# Fitting a nanobody to the helices of prefoldin subunit 2

This site on prefoldin subunit 2 from Saprolegniaceae poses a problem of mixed chemistry. Its helices display leucines and a valine among lysines, glutamates and glutamines, so a binder has to cover greasy surface without stranding the polar groups around it. All structures here are computed, and every change in binding is a model's judgment of the interface rather than a measurement.

Target sequence: MAEAQLNEQQVIATYKGMRNEVRQLAEKHAELELELHEHQRVADTLKGYDGSRRAFRMVGGVLVERTVAEVLPAVASNAEGIQKLIVQVADLLKQKEAAANAWQAQYNIRSQ

Starting nanobody: EVQLVESGGGLVQAGGSLRLSCVASGIGASLGIMAWYRQPPGNERDWVATIVNSSTSYADSVKGRFTVSRDNAKNTLYLQMNSLEPEDTATYYCWDLLRKIWGQGTLVTVSS

Structure prediction before any mutation:
């Protein structure tokens, strides 16, 4: 990376940007955890019903009648996706925290 | 404002291949944490794949057949779809996790 020489204001602004990114990722990680638990609760509930039982879903703003057999696989698949995304976001969060900490140490930036 | 635009959809025979593109445009546009979803006719959007930096994950139904990648210089996300099956017929959407924006979608129809 070809970087120009940074002044004090740019160093501090870069650090604040890194901290904001870490905060946003941490907030998103927490949102994903809640979303996963919601999907898992729905899937667990649906597993207790007969597959032919009626279930209603919103598709494009229209309430559409389905069956448990149709809905359960979609809910389970989306929960799997959220679960994998949580791992990926957690890894990225660790990387961004490390980068922010290294920047802070390199330039001796006093925390708040 | 950032917008996502998908392209590359169309009609293809079973066993065939397609490459979808999702271009991020607008002031300050860049790819973040990105995902592909698909919406089969009459169903909810299902997760297909996620990319976080170079880390990728896939739904079991597409693993080994689909590959997600990105070109940051072009602000473009790709989905390479091989060995297509009629069950892959759907409108495919790209999703930016942090901005919470969807593209408008591109229709893929796989004929038997």
């Amino acid at each position: 990376m070809a970087e120009a020489q940074l002044n004090e204001q740019q160093v501090i602004a870069t650090y604040k940007g890194m901290r904001n990114e870490v905060r946003q990722l941490a907030e998103k990680h927490a949102e994903l955890e809640l979303e996963l638990h919601e999907h898992q609760r729905v899937a667990d509930t649906l597993k207790g019903y007969d597959g032919s039982r009626r279930a209603f879903r919103m598709v494009g703003g229209v309430l559409v009648e389905r069956t448990v057999a149709e809905v359960l696989p979609a809910v389970a698949s989306n929960a799997e996706g959220i679960q994998k995304l949580i791992v990926q976001v957690a890894d990225l969060l660790k990387q961004k925290e490390a980068a922010a900490n290294a920047w802070q140490a390199q330039y001796n930036i006093r925390s708040q | 404002e950032v917008q996502l635009v998908e392209s590359g959809g169309g009609l293809v025979q079973a066993g065939g291949s397609l490459r979808l593109s999702c271009v991020a445009s607008g002031i300050g546009a860049s790819l973040g944490i990105m995902a592909w979803y698909r919406q089969p006719p009459g169903n909810e959007r299902d997760w297909v794949a996620t990319i976080v930096n170079s880390s990728t994950s896939y739904a079991d139904s597409v693993k080994g057949r689909f590959t997600v990648s990105r070109d940051n210089a072009k602000n473009t996300l790709y989905l390479q779809m091989n060995s297509l099956e009629p069950e892959d017929t759907a409108t495919y959407y790209c999703w930016d996790l942090l901005r919470k924006i969807w593209g408008q979608g591109t229709l893929v129809t796989v004929s038997s």

Numbering runs sequentially along each chain, not by an antibody scheme. In the starting model, the binder's CDR1 touches target L92, CDR2 lies along K84, Q88 and L92, and CDR3 meets K28 and L85. The framework also makes contact. Each step modifies the baseline, meaning the best design so far.

## Step 1: L to F at position 97

This CDR3 swap is predicted to render the binder less potent at binding the target. L97 rests against target K28 and L85, and a ring may be awkward there in this background, but the variant has no reliable pose to confirm that. L97 stays.

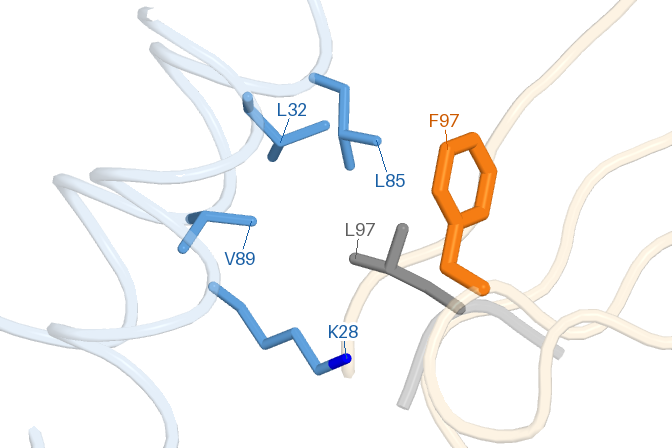
L to F at position 97 near target K28, L32, L85 and V89, with the old side chain gray, the new one orange and target residues blue. Each close-up shows one of several predicted models, with close polar atoms joined by dashes; only those that persist from model to model count as bonds in the text.

## Step 2: I to H at position 51, V to H at 52, L to D at 97

It seems from the model that this variant binds less strongly than the baseline, so it is dropped. Binder I51 only grazes target Q88, while V52 covers Q88 and L92, and L97 covers K28 and L85. Polar replacements plausibly suit those leucines poorly, though the new contacts are uncertain.

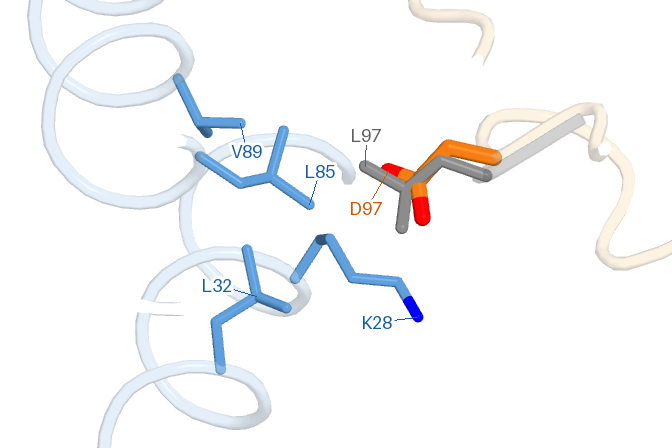
L to D at position 97, overlaid on the earlier pose, with target K28, L32, L85 and V89.

## Step 3: T to D at position 50, S to N at 55, L to V at 97

These swaps likely make a looser binder in the prediction, and none is kept. Binder T50 leans on target Q88, and S55 hydrogen-bonds to it through both backbone and side chain. Disturbing that pair or shortening L97 could be responsible, but the variant cannot be placed with confidence.

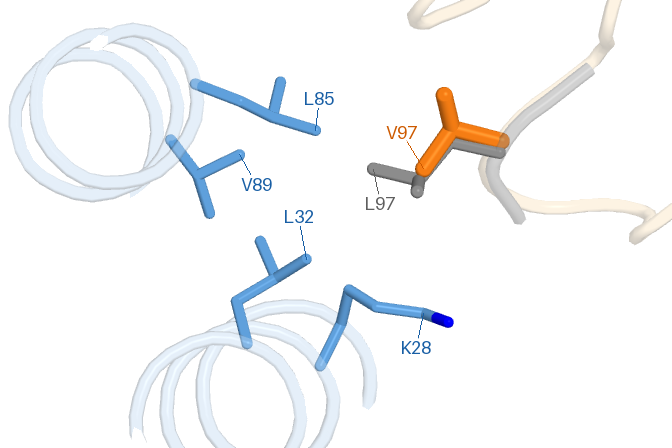
L to V at position 97, overlaid on the earlier pose, with target K28, L32, L85 and V89.

## Step 4: V to L at position 52

This lone swap lowers predicted binding potency, so V52 stays. Leucine is just as greasy as valine, which suggests that shape matters against target Q88 and L92. No dependable pose shows how.

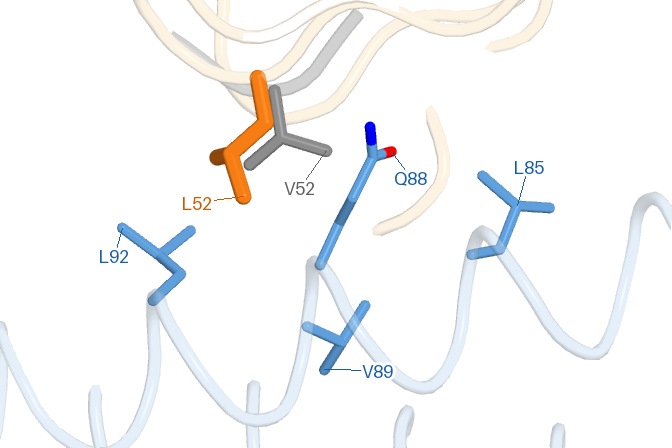
V to L at position 52 with target L85, Q88, V89 and L92.

## Step 5: T to I at position 56, Y to A at 58

This CDR2 variant appears in the model to bind less strongly, leaving the baseline unchanged. Binder T56 only brushes target Q88, and Y58 bonds to target K84 through its backbone, as alanine could too. These contacts do not explain the loss, and the new pose is uncertain.

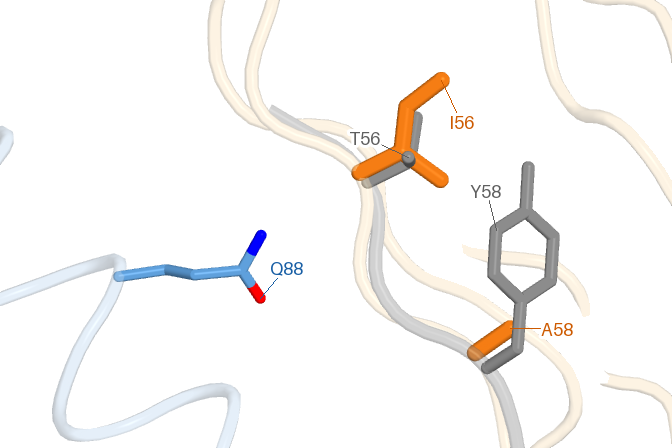
Y to A at position 58 and T to I at 56, with target Q88.

## Step 6: L to M at position 98

This swap is expected to make a far tighter binder. Where L98 touches only target K28, M98 reaches Q24, L25 and K28. Its flexible, unbranched chain probably lies along more of the helix than a forked leucine can. This becomes the baseline.

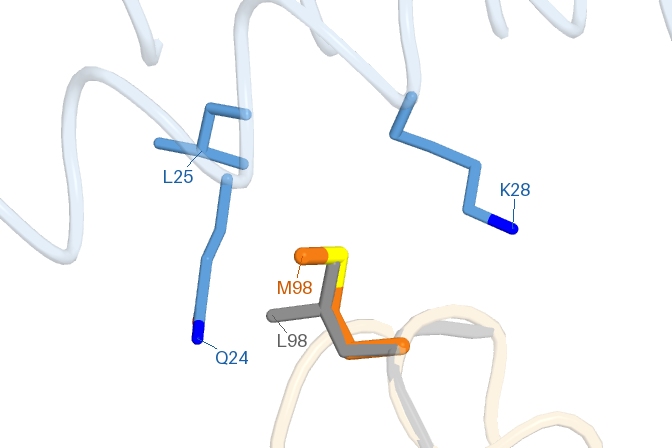
L to M at position 98 with target Q24, L25 and K28.

## Step 7: N to G at position 53, S to T at 55, W to F at 95

Together these swaps render the binder far less potent in the prediction and are discarded. In the baseline, N53 skims target L92 and Q95, W95 has no stable contact, and S55 bonds twice to target Q88. Position 55 is a natural suspect, but without a trustworthy pose, altered loop shape is also plausible.

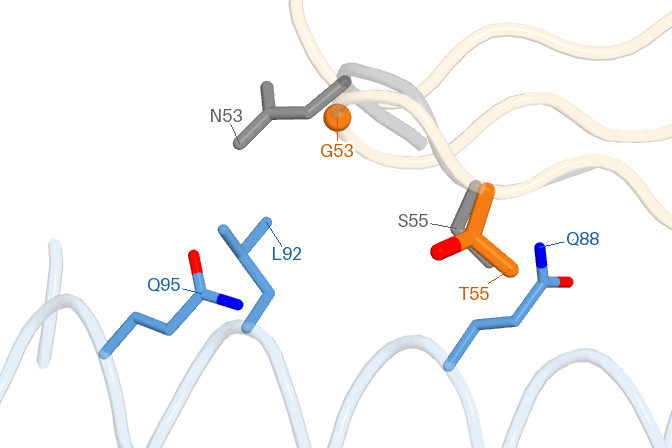
S to T at position 55 and N to G at 53, with target Q88, L92 and Q95.

## Step 8: I to L at position 33, S to N at 55

The modelled variant seems to bind less strongly, and the baseline stands. In CDR1, L33 meets target L92 as I33 does. N55 keeps the backbone hydrogen bond to target Q88 but loses the side-chain one, which is the more visible explanation, although neither swap is isolated.

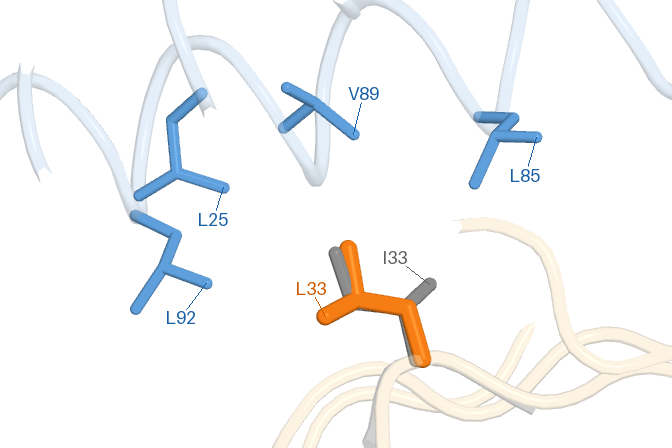
I to L at position 33 with target L25, L85, V89 and L92.

## Step 9: I to L at position 33, V to T at 52, T to A at 56

This trio is predicted to make a far looser binder and is set aside. Binder I33 and V52 both press on target L92, while T56 hardly reaches target Q88. Changing two partners of one leucine may undermine that patch, but the model settles on no convincing arrangement.

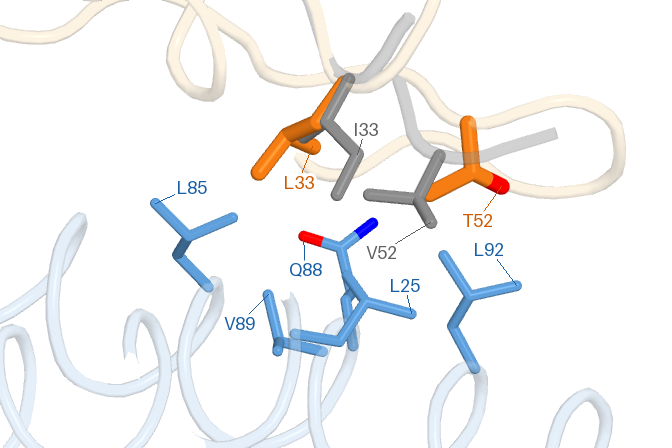
I to L at position 33 and V to T at 52, overlaid on the earlier pose, with target L25, L85, Q88, V89 and L92.

## Step 10: T to L at position 56, S to E at 57, K to D at 100

These swaps render the binder more potent in the prediction, and all three enter the baseline. E57 gives up serine's hydrogen bond to target Q88, but lies against Q88 and K84 and forms a salt bridge with K84. D100 removes a positive charge beside target K28, at the price of a salt bridge to target E31. L56 remains marginal.

Elsewhere, binder T50, W95 and L97 gain packing against target Q88, L85 and L32 respectively, while W47 loses target E80 and Y58 loses its bond to target K84. Better charge matching with the lysines is a reasonable reading, though the credit cannot be divided.

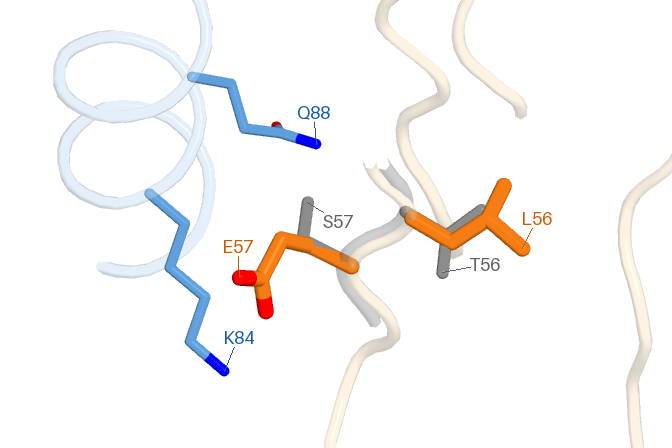
S to E at position 57 and T to L at 56, with target K84 and Q88.

## Step 11: V to W at position 52, E to R at 57, M to E at 98

It seems from the model that this variant binds far less strongly, so it goes no further. Its pose is unresolved, but each swap is suspect. W52 adds bulk at target Q88 and L92, R57 puts a positive charge by target K84, and E98 brings an acid to where methionine covers target L25.

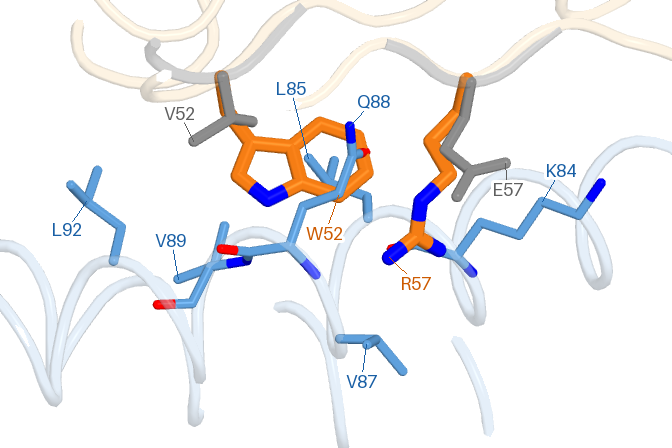
V to W at position 52 and E to R at 57, overlaid on the earlier pose, with target residues including K84, Q88 and L92.

## Step 12: G to E at position 32, L to F at 97

This pair likely makes a tighter binder by the model's estimate, and both carry forward. G32 has no lasting contact, whereas E32 rests on target L92 and forms a salt bridge with K96, despite sitting near target E21. F97 keeps leucine's backbone bond to target K28 and its packing against K28, L32 and L85, and adds V89.

The same phenylalanine scores as a predicted loss alone in step 1. Either the intervening swaps let it fit, or E32 compensates for it.

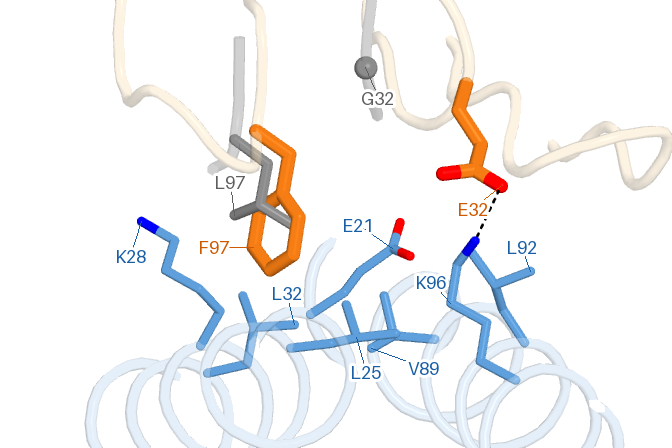
L to F at position 97 and G to E at 32, with target residues including E21, K28, V89, L92 and K96.

## Step 13: V to T at position 52, S to T at 55

The two swaps reduce computed binding potency and are not kept. T52 holds target Q88 but loses L92, as might follow from trading a methyl for a hydroxyl. T55 packs against target Q88 and keeps the side-chain hydrogen bond, but loses the backbone one. Binder Y58 regains its bond to target K84, apparently without making up the difference.

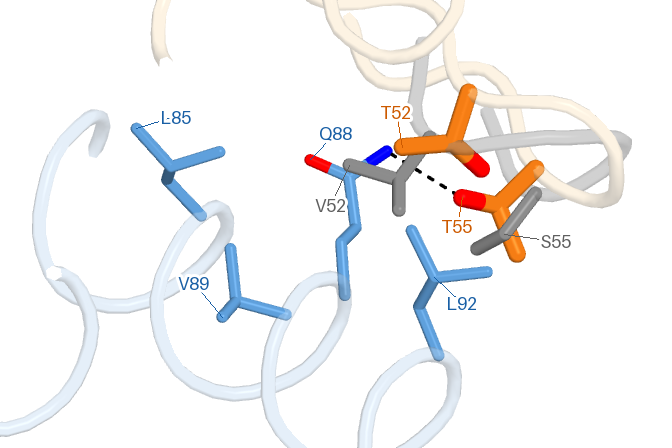
V to T at position 52 and S to T at 55, with target L85, Q88, V89 and L92.

## Step 14: N to R at position 53, L to I at 56, Y to A at 58

This variant is predicted to bind about as strongly as the baseline, which stays. R53 gains packing against target L92 and a hydrogen bond to Q95, perhaps offset by repulsion from K96. Binder positions 56 and 58 remain at the fringe of the interface.

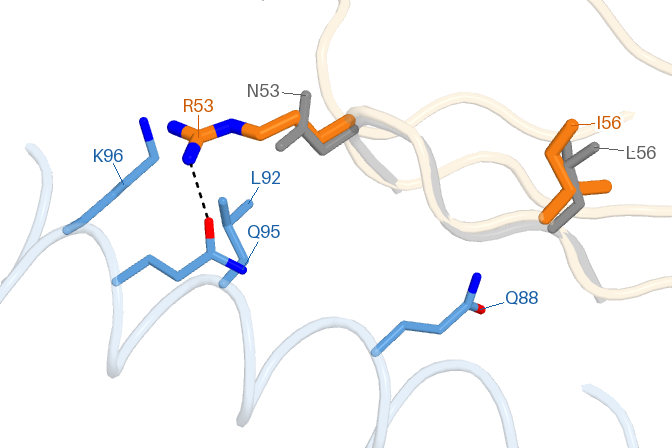
N to R at position 53 and L to I at 56, with target Q88, L92, Q95 and K96.

## Step 15: S to A at position 55, W to L at 95, F to W at 97

These swaps are expected to loosen binding and are dropped. A55 lacks the hydroxyl that bonds to target Q88, L95 loses tryptophan's contact with target L85, and W97 reaches no new partner. Those losses seem to outweigh gains elsewhere, including a salt bridge from binder D100 to target K28.

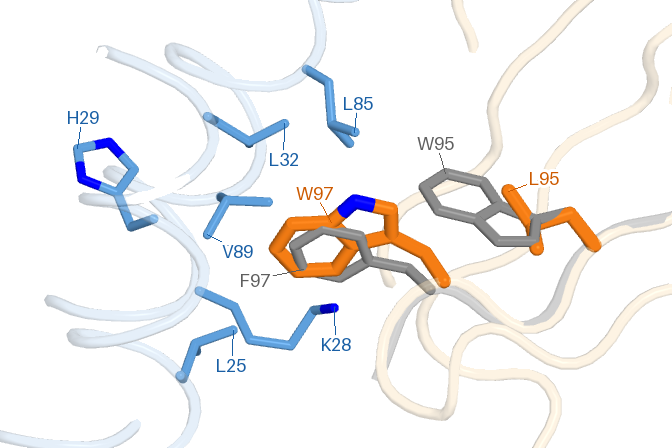
F to W at position 97 and W to L at 95, with target residues including K28, L32, L85 and V89.

## Step 16: S to P at position 55

This swap renders the binder far less potent in the prediction, so S55 stays. The backbone bond to target Q88 survives, but the side-chain bond goes, as does binder T50's packing against Q88. The variants with asparagine or alanine here suffer less, so proline's rigid ring probably also distorts CDR2.

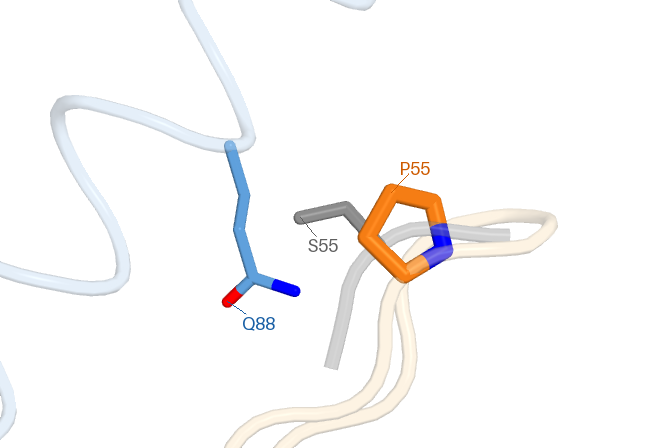
S to P at position 55 with target Q88.

## What this target wants from a binder

The best design comes from step 12 and is predicted to bind far more strongly than the start, with a confidently modelled interface. It carries E32, L56, E57, F97, M98 and D100.

Final sequence: EVQLVESGGGLVQAGGSLRLSCVASGIGASLEIMAWYRQPPGNERDWVATIVNSSLEYADSVKGRFTVSRDNAKNTLYLQMNSLEPEDTATYYCWDFMRDIWGQGTLVTVSS

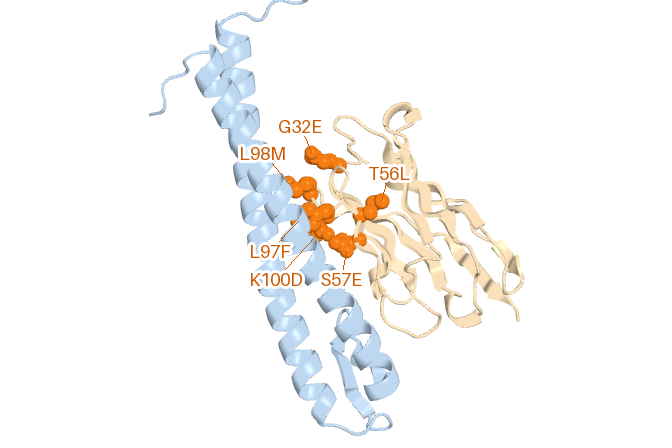
The final complex, with the target pale blue, the binder pale orange and side chains that differ from the start as orange spheres.

The predictions favor a hydrophobic CDR3. Methionine at 98, along target Q24, L25 and K28, is the only gain traced to a single swap. Beside it, F97 spans target K28, L32, L85 and V89, though its value may depend on context, and W95 meets target L85.

They also favor I33 and a compact V52 against target L92, and serine at 55 with both hydrogen bonds to target Q88. Acids at binder positions 32, 57 and 100 appear to suit target K96, K84 and K28. The unchanged framework contributes too, with E44 pairing with target R57 and R66, and W47 covering target E80, G81 and K84.

The predictions argue against proline at 55 and leucine at 52. More tentatively, since those swaps come in groups, they disfavor other replacements at either position, a positive charge at 57, acids at 97 or 98, and a smaller side chain at 95.